The binder covers a surface of strands and flanking loops on a DUF2147 domain-containing protein from Roseobacteraceae, where hydrophobic patches lie among polar and charged side chains.

Target sequence: MPRLGPALFGGALALWAGAVQAGSPVGTWLTEPDKKGQTAHVVAKPCGQALCGTITRAFDAQGNPIAHPNVGKRLFWDMVPQGDVYAGRAFVPAHNREYDGTLKVSGAKMTVKGCLGPVCQSQTWHRVD

Starting minibinder, 63 residues: PDEFSPEDMKEMREIMEEFFEDLGLSPEEARSLAEQMMKESEEFLIKFLQIVLSYYFSFIDFQ

Predicted starting complex, target first:
């Protein structure tokens, strides 16, 4: 009686040896509301060797789409991997000022941090796509 | 970084002046108070500026 070849599933191709990677910032994110309850969509996407983020839509406190002068503005750029975050530059339109920025994705959330020297502030954005 | 650069110090003073004006101080009062605050310890400045920046940290609001 011929024998079948050995079950070679030991190398089950180490299919799950693949690292669980931190989620990518690429995609569409909903910002925290401002003082008027307004929110925005920010699209993060590749730009050269880094990531950039741009405001693409704005919403009022009731969630209705609105025209807003910040639509089209780039909020962050030069975002490159640095350990468990992406690090680069960020722009805060309310200040008209640039800060050192980081992005950290955790599931459907992204922590967006801006720093002026040792002083930092952050928001939590939620993935919409 | 673990300390403020000269450029950081200038920006922090300007940010504090804006904050005090938004609270209702005159430009002269805001400037005077901001300069006084800049003389405080670094630990105090970091904590105070975290509060001030949280007031302004928005990506959509122009004011």
């Amino acid at each position: 009686m011929p024998r079948l070849g050995p079950a070679l599933f030991g190398g089950a191709l180490a299919l799950w040896a693949g690292a669980v990677q931190a989620g990518s910032p690429v995609g569409t994110w909903l910002t925290e509301p401002d003082k008027k309850g307004q929110t925005a969509h920010v699209v993060a996407k590749p730009c050269g060797q880094a990531l950039c983020g741009t405001i693409t839509r704005a919403f009022d406190a009731q969630g209705n789409p609105i025209a807003h002068p910040n639509v089209g503005k780039r909020l962050f750029w030069d975002m490159v991997p640095q350990g468990d975050v992406y690090a680069g530059r960020a722009f805060v339109p309310a200040h008209n000022r640039e800060y050192d920025g980081t992005l950290k994705v955790s599931g459907a959330k992204m922590t967006v941090k801006g720093c002026l020297g040792p002083v930092c502030q952050s928001q939590t954005w939620h993935r919409v796509d | 970084p673990d300390e403020f650069s000269p450029e950081d110090m200038k920006e922090m003073r300007e940010i504090m002046e804006e904050f005090f004006e938004d609270l209702g101080l005159s430009p002269e009062e805001a400037r005077s108070l901001a300069e006084q605050m800049m003389k405080e310890s670094e630990e105090f400045l970091i904590k105070f500026l975290q509060i001030v920046l949280s007031y302004y940290f928005s990506f959509i609001d122009f004011q």

At the outset, the binder's N-terminal loop and helices 1 and 3 gather around target residues Leu116 to Val119. Helix 1 also faces target Arg97, while the C-terminal loop reaches target Val92, Trp125 and His68. All structures here are computed, so every effect on binding is a prediction rather than a measurement.

## Step 1: E11D

E11D leaves predicted binding essentially unchanged and is not kept. In helix 1, the shorter aspartate preserves both the glutamate's charge and its contact with target Leu116, suggesting that the extra length matters little.

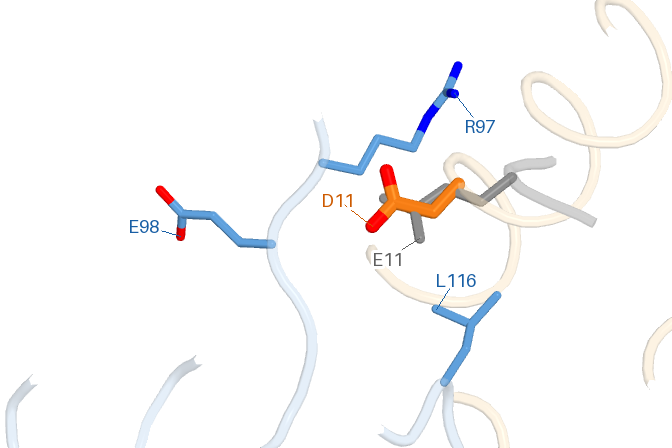
E11D, with the old side chain in gray, the new one in orange, and target Arg97, Glu98 and Leu116 in blue. Dashes in these pictures mark polar contacts in a single prediction; the text follows the consensus of the predictions, so the two can differ.

## Step 2: F62V

F62V brings a predicted gain and enters the working design. The phenylalanine, in the C-terminal loop, has no stable target partner, and valine only grazes target His68. Contacts shift elsewhere: binder Tyr55 gains a backbone hydrogen bond to target Lys35, while binder Ile15 leaves target His95 and Arg97. The benefit may therefore be indirect.

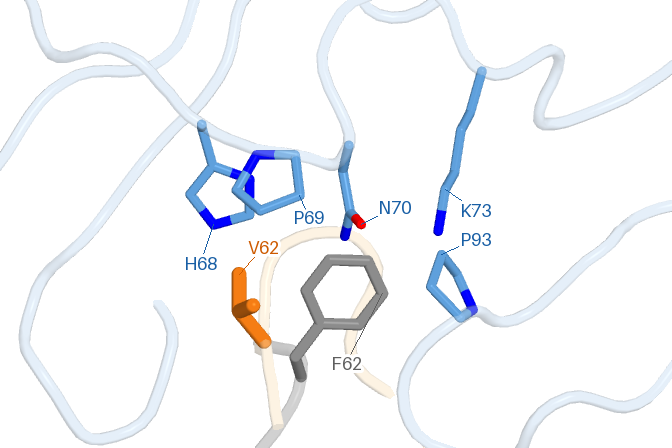
F62V near target His68, Pro69 and Asn70.

## Step 3: I46K

The predicted effect of I46K is positive, and it is carried forward. At this stage the helix 3 isoleucine only brushes target Val119, whereas lysine lies against both Pro118 and Val119. Its long hydrocarbon stem plausibly reaches this nonpolar patch while leaving the charged tip in water. Binder Pro1, Phe4 and Asp8 also gain contacts with target Gly117, Val119 and Leu116, respectively.

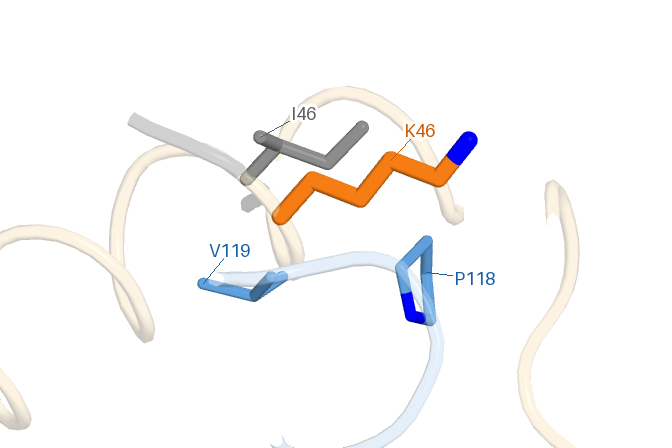
I46K beside target Pro118 and Val119.

## Step 4: Y56S

Y56S is predicted to be neutral, so the working design keeps tyrosine. In helix 3, a ring resting on target His95 gives way to a small hydroxyl side chain that hydrogen-bonds to it. Histidine supports both kinds of interaction, and one may roughly compensate for the other.

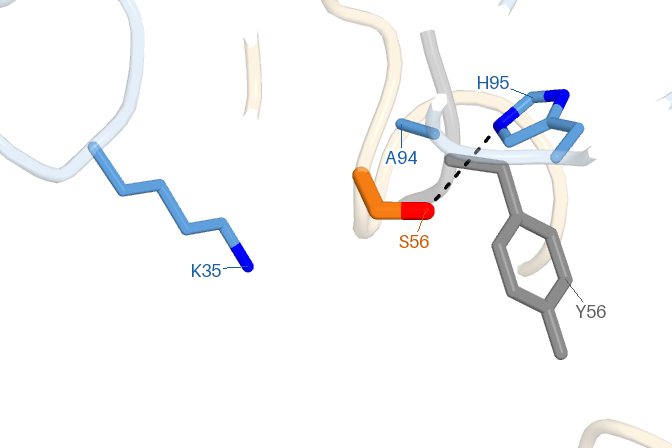
Y56S with target Lys35, Ala94 and His95.

## Step 5: L49V/L53W

The L49V/L53W variant is predicted to bind worse and is set aside. In helix 3, Val49 keeps the leucine's contact with target Val119 but loses Leu116. Binder Trp53 retains target Tyr99 and Val119, spreads onto Gly114, Leu116, Cys120 and Gln121, and hydrogen-bonds to the Gly114 backbone. A broader footprint thus need not be a better one, although neither substitution can be blamed alone.

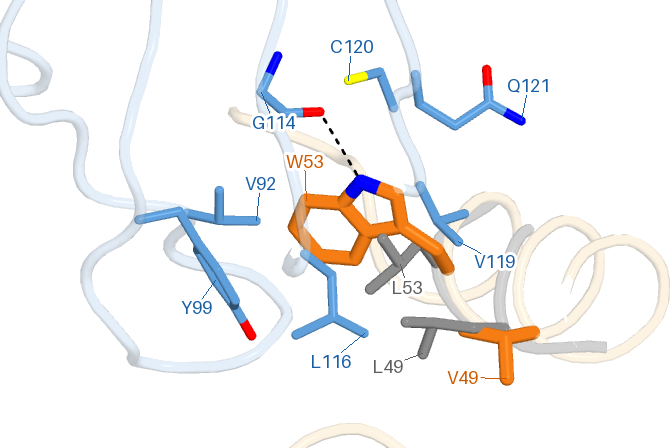
L49V/L53W among target Tyr99, Gly114, Leu116, Val119 and Gln121.

## Step 6: E3W

E3W gives a predicted loss and is dropped. The glutamate in the N-terminal loop lightly meets target Pro118, but tryptophan finds no lasting partner. Binder Pro1 loses target Gly117, and binder Asp8 and Glu11 lose target Leu116, so the bulky ring may unsettle this end of the chain.

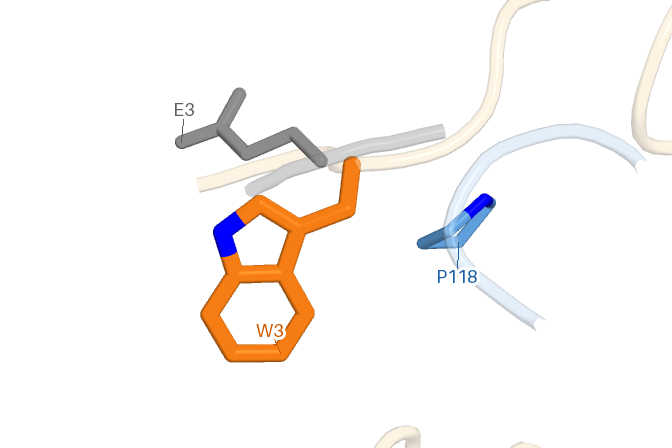
E3W near target Pro118.

## Step 7: D8E

For D8E the predicted effect is negative, and aspartate stays. The longer helix 1 side chain meets target Gly117 instead of Leu116, while binder Pro1 loses its own contact with that glycine. Since the charge is unchanged, the added length is the likely cause.

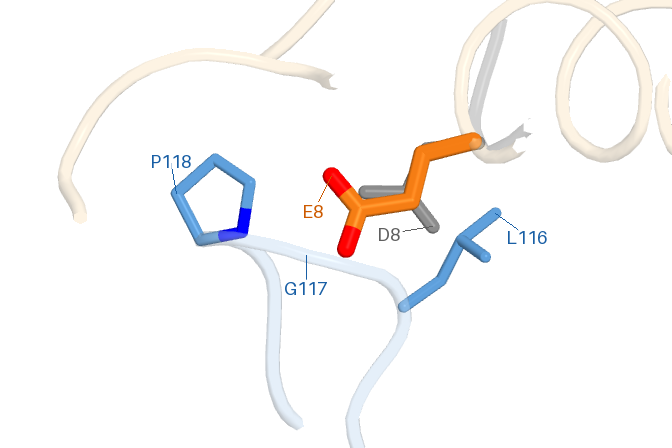
D8E alongside target Leu116, Gly117 and Pro118.

## Step 8: L49R

L49R produces a large predicted loss and is rejected. The helix 3 leucine sits against target Leu116 and Val119; with arginine, the binder cannot be placed reliably, so its new contacts are unknown. Forcing a charge against these hydrophobic side chains would probably be costly.

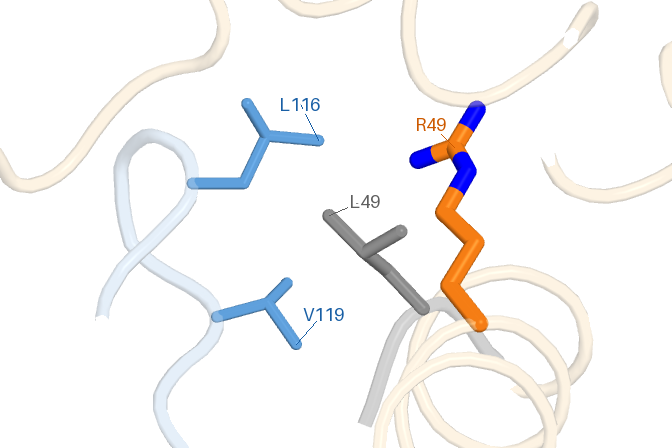
L49R with target Leu116 and Val119.

## Step 9: F4M

With F4M the design is predicted to bind worse, so phenylalanine remains. Its ring, in the N-terminal loop, spans target Pro118 and Val119, while methionine reaches only Pro118. Binder Lys46 also loses target Val119. A broad, rigid ring appears to cover this patch better than a flexible chain.

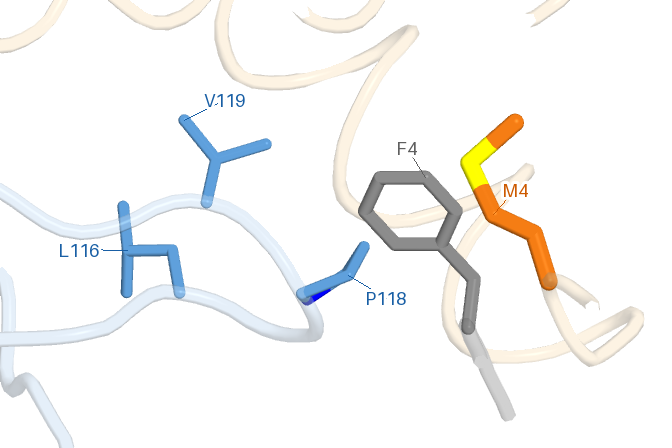
F4M beside target Leu116, Pro118 and Val119.

## Step 10: P1E/E18D

P1E/E18D has a negative predicted effect and is not adopted. Glutamate at the N-terminus gives up the proline's contact with target Gly117. In helix 1, Asp18 keeps the hydrogen bond to target His95 and the salt bridge to Arg97. The visible loss is at position 1, but either substitution could contribute.

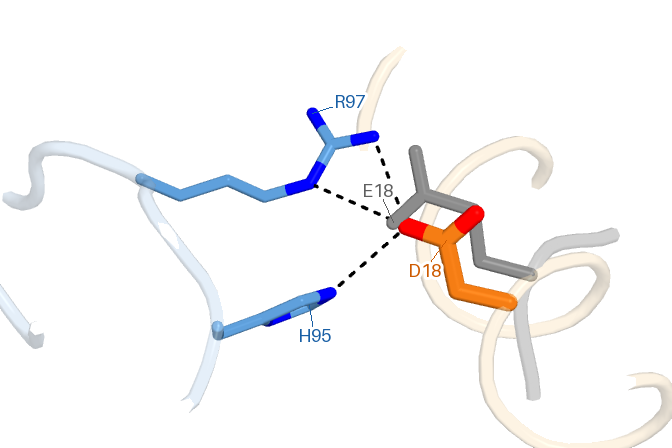
E18D with target His95 and Arg97.

## Step 11: K46L/L49Y

K46L/L49Y is predicted to bind far worse and is discarded. Binder Leu46 loses target Pro118 and only skims Val119. Binder Tyr49 stays on Val119 but trades nonpolar contact with target Leu116 for a hydrogen bond to its backbone. The whole binder shifts, suggesting that this pair fits poorly between helix 3 and the target.

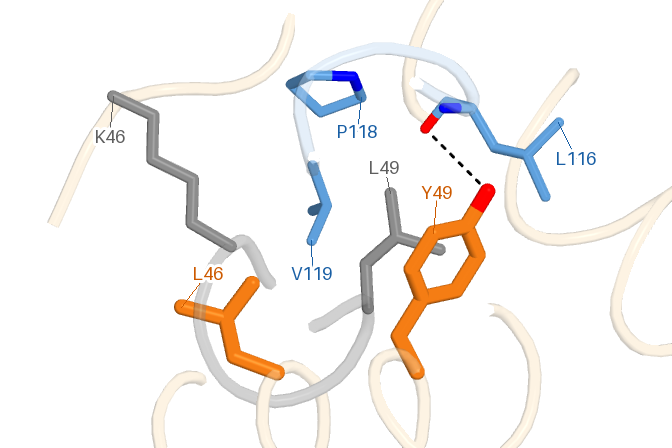
K46L/L49Y near target Leu116, Pro118 and Val119.

## Step 12: P1W

A predicted loss follows P1W, and proline is retained. It rests on target Gly117, whereas tryptophan makes no consistent contact. The salt bridge from binder Glu14 to target Arg97 also disappears. A compact ring may suit the exposed backbone of a glycine better than a large aromatic group does.

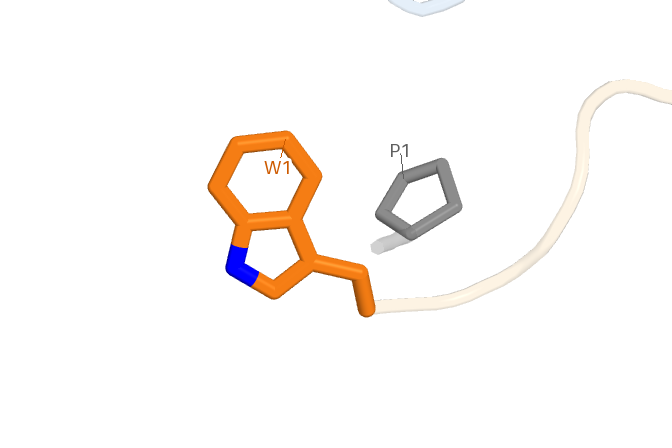
P1W, with the old binder laid onto the new pose and no target residue close enough to draw.

## Step 13: F4Y/D61T

The predicted effect of F4Y/D61T is strongly negative, and neither substitution is kept. Binder Tyr4 holds target Pro118 but loses Val119. In the C-terminal loop, Thr61 exchanges the aspartate's contact with target Asp34 and backbone pairing with Ala94 for a backbone hydrogen bond to Asn70. Both ends of the binder change, so the cost cannot be assigned to one.

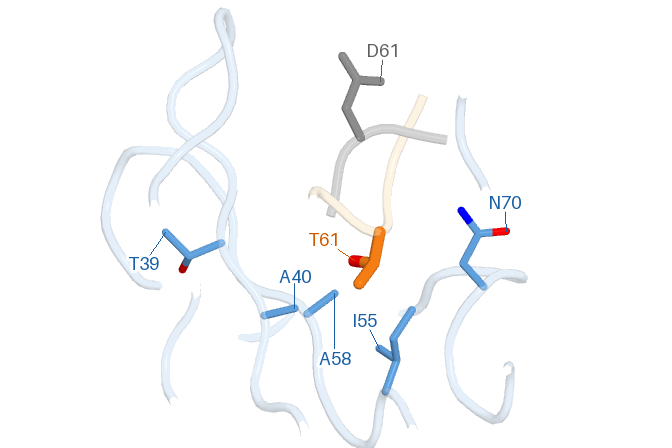
D61T near target Thr39, Ala40 and Asn70, with the old binder laid onto the new pose.

## Step 14: I15L/E40K

I15L/E40K is predicted to bind better, and both substitutions join the working design. In helix 1, Leu15 keeps the isoleucine's contact with target Arg97 but not His95. Binder position 40, in a loop, has no regular target contact before or after. Binder Ser54 gains a hydrogen bond to target Gln121, while binder Glu11 loses its salt bridge to target Arg97. These exchanges do not clearly explain the gain or show which substitution supplies it.

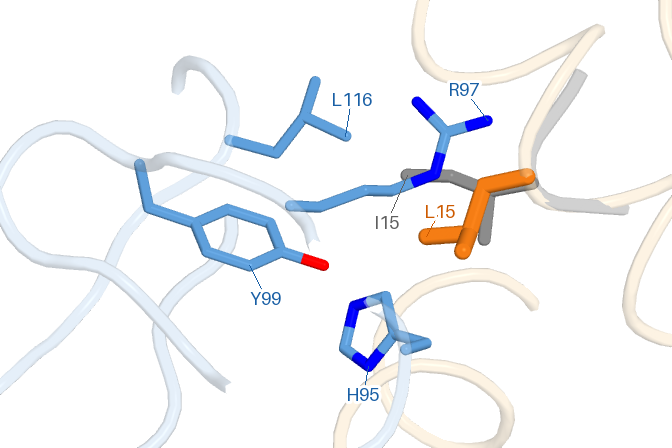
I15L among target His95, Arg97, Tyr99 and Leu116.

## Step 15: S54K

S54K makes no appreciable difference to predicted binding, and serine stays. Its hydrogen bond from helix 3 to target Gln121 is replaced by lysine lying against the same residue, so that bond seems dispensable.

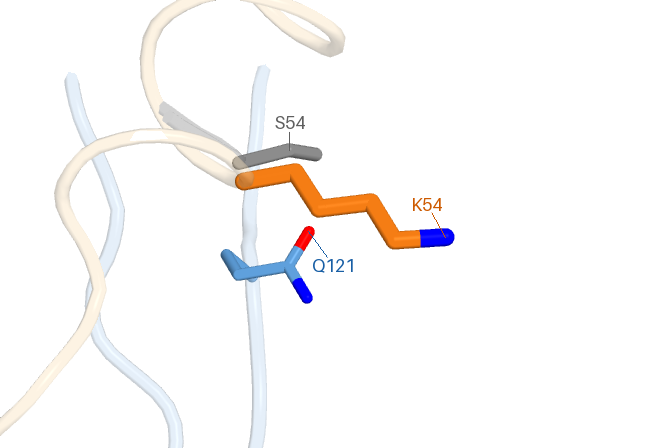
S54K beside target Gln121.

## Step 16: D8N/L15D

D8N/L15D causes a large predicted loss and is rejected. Beforehand, binder Asp8 meets target Leu116 and binder Leu15 meets target Arg97; afterwards, the modeled complex is too uncertain to interpret. Aspartate might seem a natural partner for arginine, but it removes hydrophobic surface and favors a helix less than leucine does. D8N may share responsibility.

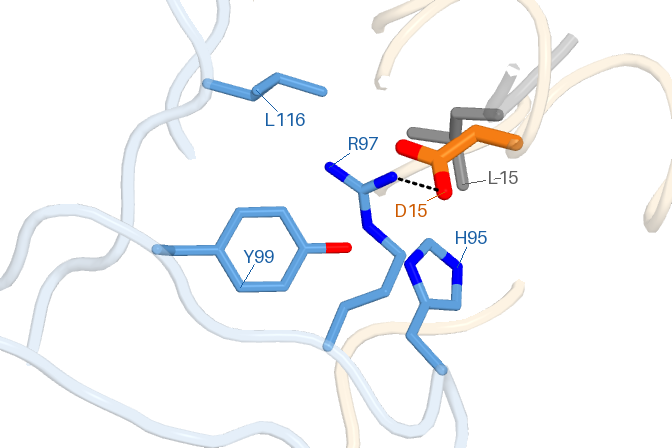
L15D with target His95, Arg97, Tyr99 and Leu116.

## Step 17: E18D

On its own, E18D is predicted to bind worse, so glutamate remains. Both acids form a salt bridge from helix 1 to target Arg97, leaving the loss unexplained by contacts. Aspartate's shorter reach or lower helix propensity could be responsible.

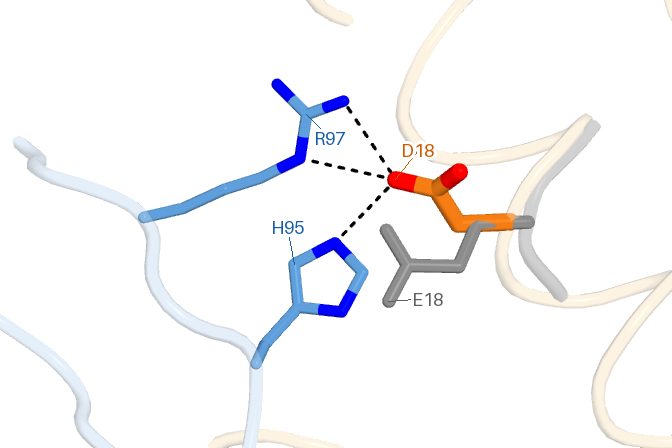
E18D near target His95 and Arg97.

## Step 18: L15K

L15K has a strongly negative predicted effect and is not carried forward. Where leucine lies against target Arg97, lysine brings a positive charge close to the arginine's own. Repulsion probably adds to the cost of replacing a hydrophobic residue, and binder Leu53 also loses target Tyr99. Together with step 16, this suggests that position 15 tolerates charge poorly.

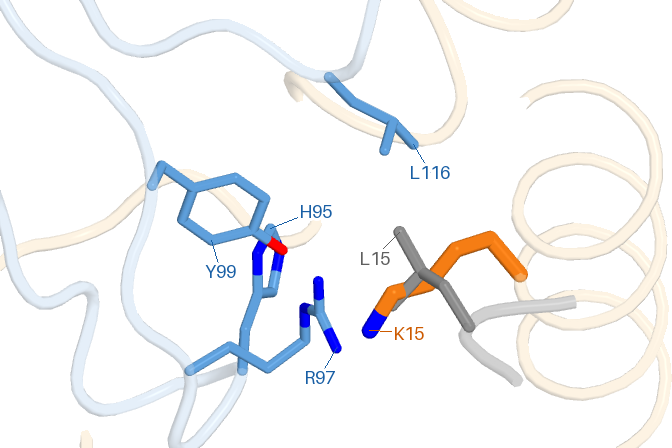
L15K among target His95, Arg97, Tyr99 and Leu116.

## Step 19: D8E

Applied to the updated working design, D8E again gives a predicted loss and is dropped. This time glutamate keeps the aspartate's contact with target Leu116 and adds Gly117, but approaches the like charge of target Asp100. Repulsion may contribute here, though excess length is the explanation that also fits step 7.

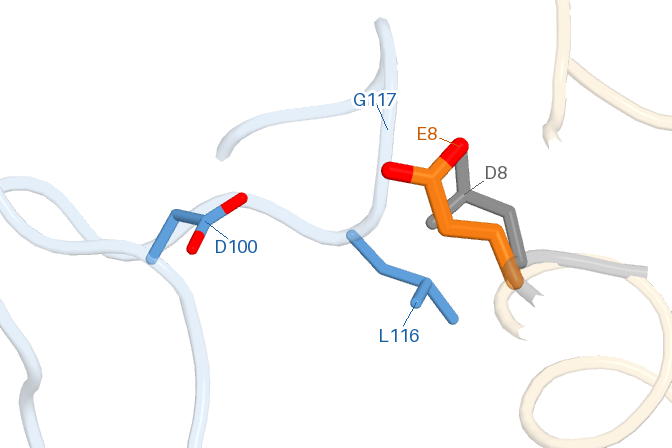
D8E with target Asp100, Leu116 and Gly117.

## The resulting design and the target's preferences

The best design carries F62V/I46K/I15L/E40K. Its interface is modeled with confidence, and it is predicted to bind far better than the starting minibinder.

Final sequence: PDEFSPEDMKEMRELMEEFFEDLGLSPEEARSLAEQMMKKSEEFLKKFLQIVLSYYFSFIDVQ

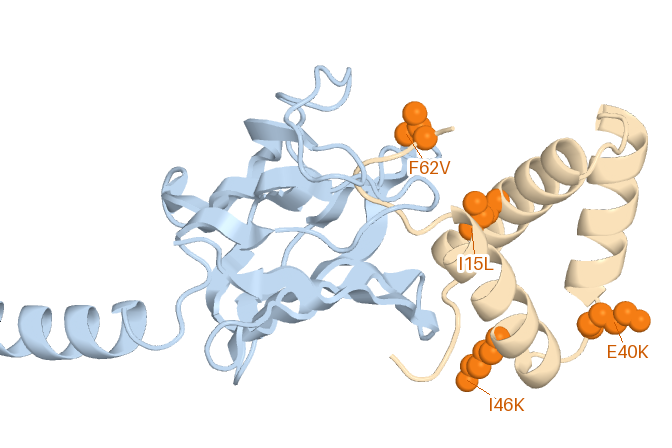
The final complex, with the target in pale blue, the binder in pale orange, and the side chains changed by F62V/I46K/I15L/E40K as orange spheres.

The predictions favor closely fitted nonpolar surfaces around target Leu116 to Val119. The binder supplies these through compact Pro1, aromatic Phe4, the long stem of Lys46, and leucines at 49 and 53, with the short Asp8 alongside. At target Arg97, the favored arrangement is a hydrophobic residue at binder position 15 between salt-bridging acids at 14 and 18, with glutamate preferred at 18.

Binder Gln50 hydrogen-bonds to target Cys120 and Gln121, while binder Phe57, Phe59 and Ile60 cover the region around target Val92, Trp125 and His68. These positions are never varied, so their importance is inferred from contacts alone. Binder positions 11, 54 and 56 tolerate the alternatives tried, and valine is favored over phenylalanine at 62.

The predictions argue against charge at binder positions 15 and 49, tryptophan at 1 or 3, and a longer acid at 8. On this surface, they favor side chains matched in size and polarity over those that simply touch more of the target.